Client: How does an antibody fit a site where glutamates, lysines and arginines lie among hydrophobic and aromatic side chains? The target is a bacterial cupin domain protein: MVVKSIQEVPAKPVEMEGAEKVRMRLLISEEDGAPNFRMRLFEVEPGGFSPYHTHNYEHEVLILEGEGEVRGEQGSRPFARGDVVFVPPNEPHQFVNKGSGVLKFICLIPIPGKEA

My starting Fv is: VH: EVQLVESGGGVVQPGGSLRLSCAASGFTFRKYWMHWVRQAPGKGLEWVSVIVGGRSNAYYADSVKGRFSISRDDSKNSLYLQMNSLRTEDTALYYCAKSKDDIEDYFEYQPQSLDVWGQGTTVTVSS VL: QSVLTQPPSASGTPGQRVTISCSGSSSNIGFRPVNWYQQLPGTAPKLLIYSSKKRPSGVPDRFSGSKSGTSASLAISGLQSEDEADYYCAASENGDRYVFGGGTKLTVL

Predicted structure:
């Protein structure tokens, strides 16, 4: 069993193409023995955004602080603290901070495959 | 200093099998995705396979899927490629390469840039 | 067909600027970063550009990358004789594969 403070996990800049003013904390992962999901906390400064991109796995997101929008092919959907966001596999998406404070959200992604 | 050293290449007949090895040093091997990339004589680079860090999940190029098997032994800092049902078009120099970021820094769970490469080991498939 | 298309060759004289193109699709470059590799004659490839425009430590700032839509470009300014090499673009494809362009042989005249 693992219990730890978010503050104990370092926030690292996201250096991926198309990300601006984004930091990530890898809260729970394979290194903690998690078999199925990674739990990540994203911190996005005002004017910041994640990449507009796709991947072959889903996101499950909980907005902890701030407000913004998720951009997709069919337009943007606004969100605020307490909202949840589901992004299906292979769907283009971008999380954008539209507020004046830091946007914080938890993002779950699957860990690829299981041991045979 | 990060180093990758491939071995196990040789000459085999079509339909044969061969197992390549890659000895890694200078980094925390278990945390990095590891790749095989090949280059046929006079040709360009062709990605072959990847195995994820911390797990045994693997992905393959269509040209080798079902015939090649990538594996790793984190206790020995070693990467392997088992090649079965070899064909003449598998003749190439096979490189071992490591991902630039470790599993704690990954933004996305998909293949990323390859920052360190070995010198390669030669596989020749001929009758 | 090749997923990423590069010109098979390029040339320039010392001091000039040369660009090498890489054309892909929405399944790779359109939604994913482009990486560039340099392969000097008789040697293993070396990572030259990652995340479409970033340079690893030790790569001179005369190498630069850019991306627009489904196309990317590597630019080499102040061309030097040691830049004579093969250059490959690469990207993730469909989220579970990695693909290289066909390569561009750069000749320094």

Consultant: It has to cover the nonpolar patches while leaving buried polar groups with partners. Every structure and outcome here is computed, and none is measured. Numbering is sequential along each chain; H: and L: mark the antibody's heavy and light chains, and unprefixed residues are the target's.

Client: What about I to D at position H:103, R to K at L:32 and S to H at L:52?

Consultant: That variant is predicted to be severely damaging. In the parent, H:I103 of CDR-H3 rests against E31, L:S52 hydrogen-bonds to E17, and L:R32 only grazes the target. An aspartate beside E31 could be repelled, but the variant has no reliable pose to check.

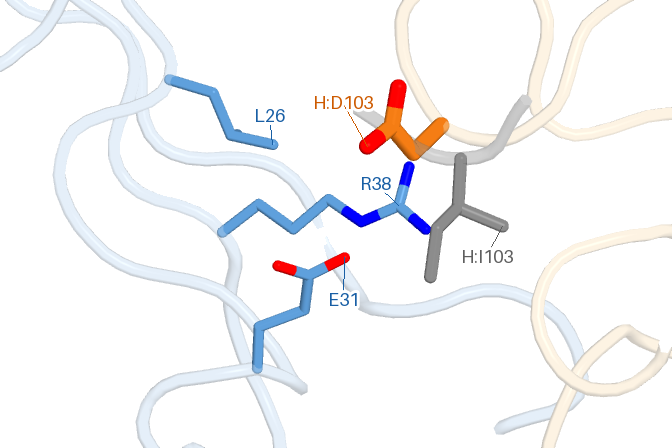
I to D at position H:103 near L26, E31 and R38, with the old side chain gray, the new one orange and target residues blue. These views use one predicted model apiece and draw its polar contacts as dashes; a bond that most other predictions lack is treated as absent in the text.

Client: And V to Q at H:52, F to Y at H:107, Q to K at H:110 and G to D at L:95?

Consultant: This comes out ahead in the prediction and becomes the parent. In CDR-H2, H:Q52 hydrogen-bonds to E30, where valine had no steady contact. In CDR-L3, L:D95 lies against H55 and bonds to the N56 backbone, which glycine barely reached. H:Y107 keeps phenylalanine's seat among V14, M16, F42, P51 and H53, while H:K110 makes no lasting contact. The new polar pairs may help, though no edit is isolated.

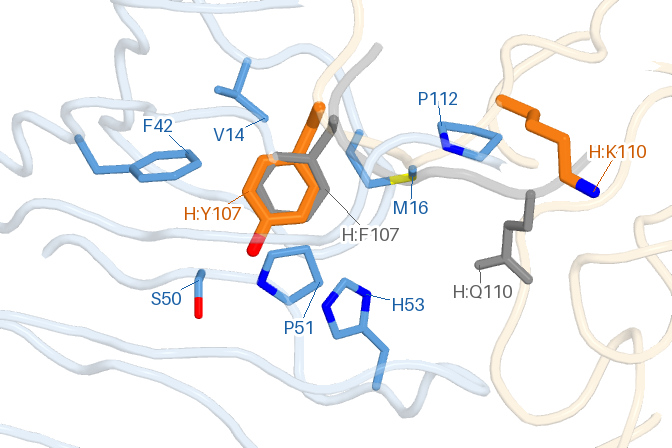
F to Y at H:107 and Q to K at H:110, with V14, M16, F42, P51 and H53.

Client: Within CDR-H3, what of E to D at H:104, Y to S at H:106 and E to D at H:108?

Consultant: The variant ranks better, and all three carry forward. H:104 and H:106 touch the target only lightly, before and after. H:D108 stays on M16 but gives up glutamate's hydrogen bonds to H53 and H55, while H:Y107 gains one to H53. Shorter side chains may let the loop settle more comfortably.

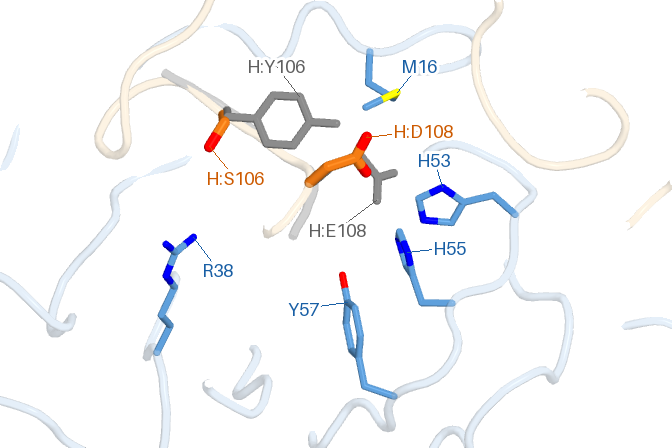
E to D at H:108 and Y to S at H:106, with M16, H53 and H55.

Client: Suppose I take I to V at H:103, D to L at H:104, F to N at L:31 and D to G at L:96?

Consultant: Together they are expected to hurt badly, so the parent stays. Valine loses isoleucine's packing on E30, E31 and R38. In CDR-L1, asparagine bonds to T54 but leaves Y52 and P92, which the phenyl ring covers. L:G96 drops a hydrogen bond to N56. H:L104 gains L26 and E31, apparently too little compensation.

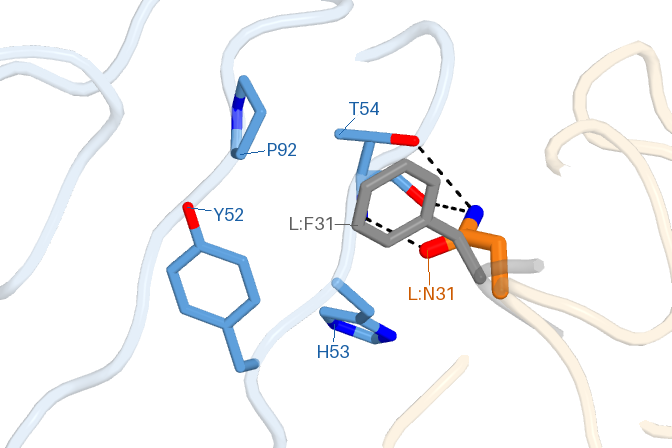
F to N at L:31, with Y52, H53, T54 and P92.

Client: What does G to F at H:54 do?

Consultant: It ranks worse and is set aside. The ring lies on E30 and E31, where this CDR-H2 glycine had no steady contact. However, H:D104 now sits close to E31, and repulsion may outweigh the added packing.

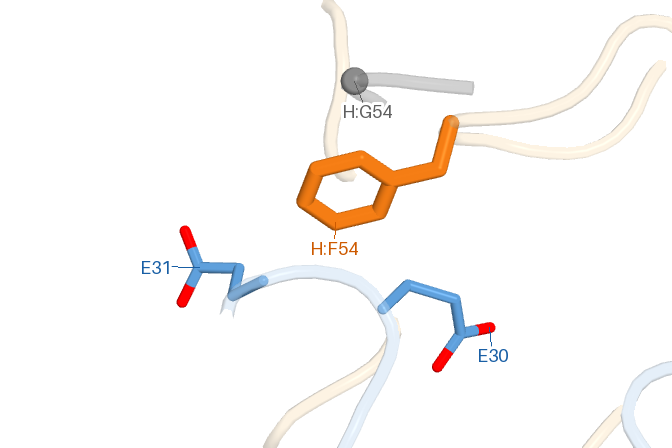
G to F at H:54, with E30 and E31.

Client: And Y to K at L:50, in the framework?

Consultant: By the model, that variant is much less likely to bind, and the parent stands. Tyrosine only brushes E15, and lysine finds no stable partner despite the opposite charge. Neighboring L:S51 loses its bond to the E17 backbone, and CDR-H3 contacts also slip, so the ring may support the surrounding loops.

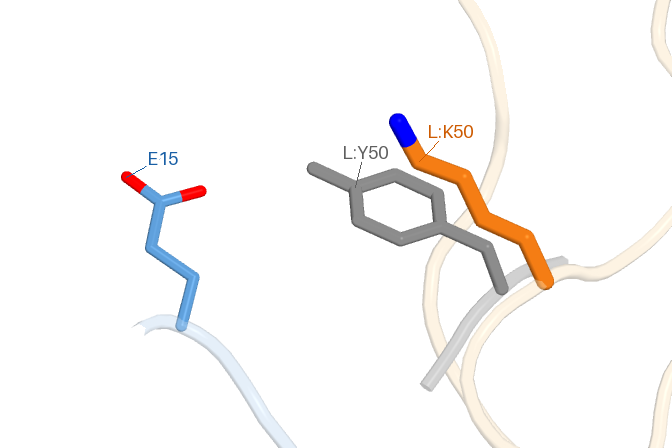
Y to K at L:50, with E15.

Client: How about Y to G at H:107, D to F at H:108 and S to G at L:51?

Consultant: They fall far behind in the prediction and are dropped. Glycine keeps the backbone bond from H:107 to R40 but empties the tyrosine's largely hydrophobic pocket. H:F108 adds H53 to its M16 contact, probably a poor substitute. In CDR-L2, L:G51 loses serine's bonds to the E15 and E17 backbone.

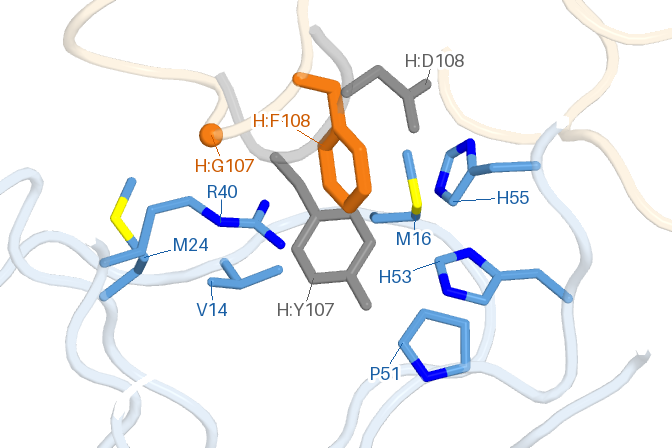
Y to G at H:107 and D to F at H:108, with V14, M16, R40, P51 and H53.

Client: What happens with Y to P at H:109?

Consultant: It is predicted to be damaging, so tyrosine stays. That ring spans R38, I111 and P112, whereas proline reaches only target I109. Proline may also reshape CDR-H3: H:D104 ends up near both E30 and E31, and H:Q52 loses E30.

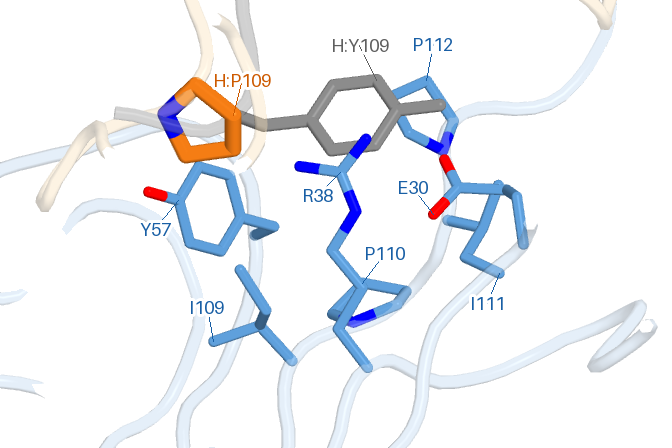
Y to P at H:109, with R38, I109, I111 and P112.

Client: Consider Y to L at H:59, D to E at H:104, Y to K at L:50 and N to R at L:94.

Consultant: This ranks far worse and is not kept. No dependable pose emerges. In the parent, H:Y59 rests on E115, the L:N94 backbone bonds to N56, and the other two make glancing contacts. The L:50 edit is harmful alone in the prediction, so the others cannot be judged.

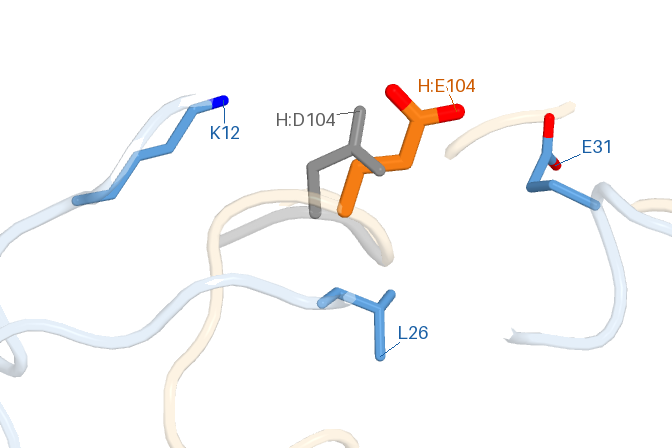
D to E at H:104, with the variant laid onto the parent's pose beside K12, L26 and E31.

Client: And S to K at L:52?

Consultant: It is expected to hurt, so serine remains. Both residues lie against E17, but lysine loses the hydrogen bond without forming a salt bridge. A short hydroxyl seems better placed here than a long, flexible cation.

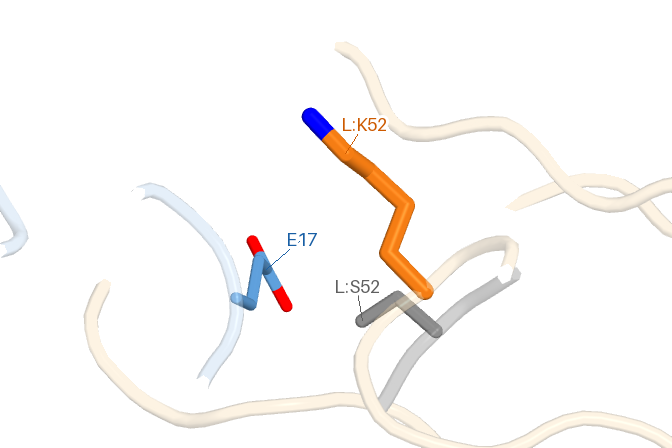
S to K at L:52, with E17.

Client: What if G to F at H:54 comes with D to T at H:105?

Consultant: The pair is predicted to be advantageous and becomes the parent. H:F54 again covers E30 and E31. H:T105 stays against K12 without aspartate's salt bridge, and H:K31 gains one with E31. Since phenylalanine alone ranks worse, threonine makes the difference in this setting. Removing an acid may ease CDR-H3's approach to the glutamates, although H:D104 is still near E31.

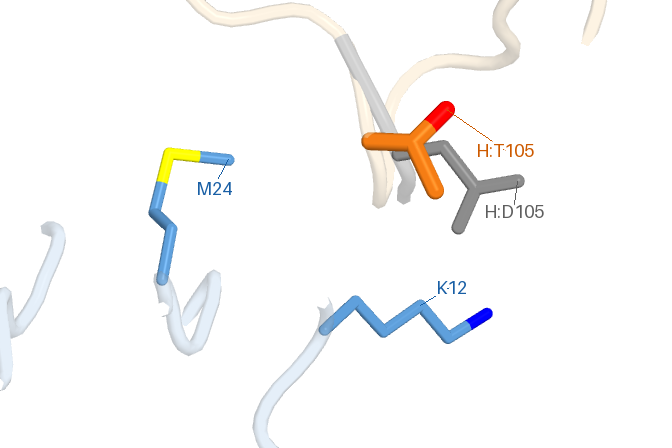
D to T at H:105, with K12 and M24.

Client: How does R to T at H:55 fare?

Consultant: It comes out ahead in the prediction and is carried forward. This CDR-H2 arginine touches E30, P35 and I111 and bonds to the P35 backbone; threonine keeps only E30. The contacts do not explain the gain.

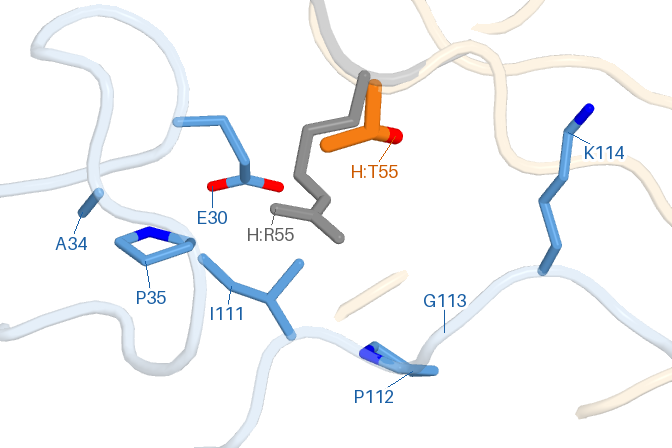
R to T at H:55, with E30, P35 and I111.

Client: What about restoring Q to V at H:52 and D to E at H:108?

Consultant: That variant is less likely to bind, by the model, so neither edit stays. Valine trades the E30 hydrogen bond for packing on P112. Glutamate rests on M16, which aspartate now only skims, and H:K100 loses its salt bridge to E15. The lost polar pairs may be the cost.

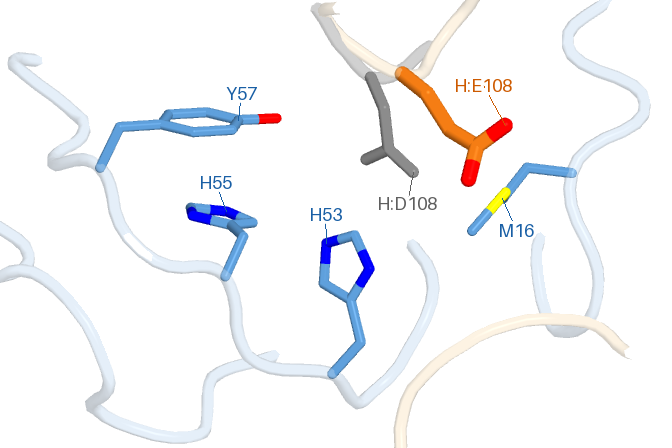
D to E at H:108, with M16, H53, H55 and Y57.

Client: And F to I at H:54, I to H at H:103 and Y to F at H:107?

Consultant: The variant ranks far worse and is discarded. H:I54 and H:F107 keep their predecessors' contacts. Histidine bonds to E30 but gives up isoleucine's packing on L26, E30 and R38, while H:Q52 loses E30. That makes H:103 the likeliest cause, though it is not isolated.

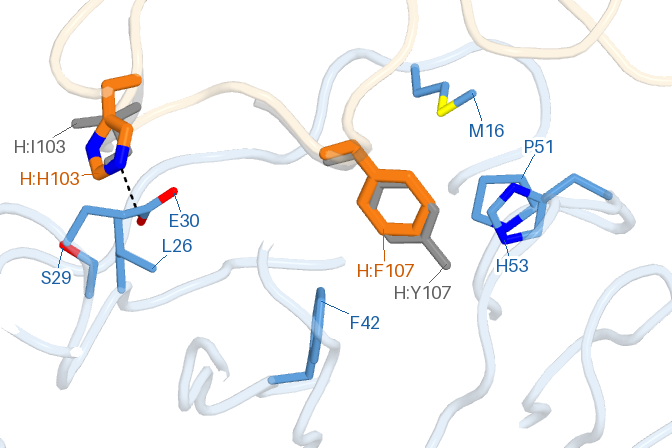
Y to F at H:107 and I to H at H:103, with L26, E30, F42 and H53.

Client: Which design is best overall, and what does this target want?

Consultant: The parent with H:T55, which ranks far better than the start in the prediction: VH: EVQLVESGGGVVQPGGSLRLSCAASGFTFRKYWMHWVRQAPGKGLEWVSVIQGFTSNAYYADSVKGRFSISRDDSKNSLYLQMNSLRTEDTALYYCAKSKDDIDTSYDYKPQSLDVWGQGTTVTVSS VL: QSVLTQPPSASGTPGQRVTISCSGSSSNIGFRPVNWYQQLPGTAPKLLIYSSKKRPSGVPDRFSGSKSGTSASLAISGLQSEDEADYYCAASENDDRYVFGGGTKLTVL

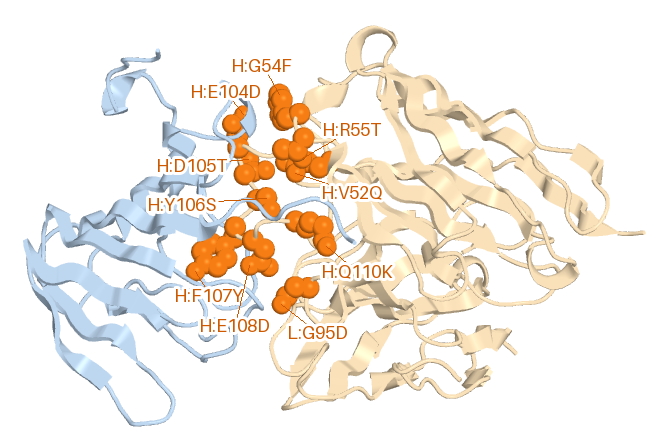
The final complex, target pale blue and binder pale orange, with side chains that differ from the start as orange spheres.

Consultant: The predictions favor a nonpolar core: an aromatic ring at H:107 against V14, M16 and F42, tyrosine at H:109 over R38 and P112, isoleucine at H:103, and phenylalanine at L:31 on Y52 and P92. Around it they favor well-placed polar groups: H:Q52 for E30, serines at L:51 and L:52 for the E15 to E17 stretch, and aspartates at L:95 and L:96 for N56. They also favor threonine at H:55, and H:F54 when paired with H:T105. Several of these preferences rest on grouped edits.

They argue against stripping the core rings, putting proline at H:109 or crowding acids near E30 and E31. They also disfavor lysine at L:50 or L:52: a nearby glutamate does not guarantee a salt bridge.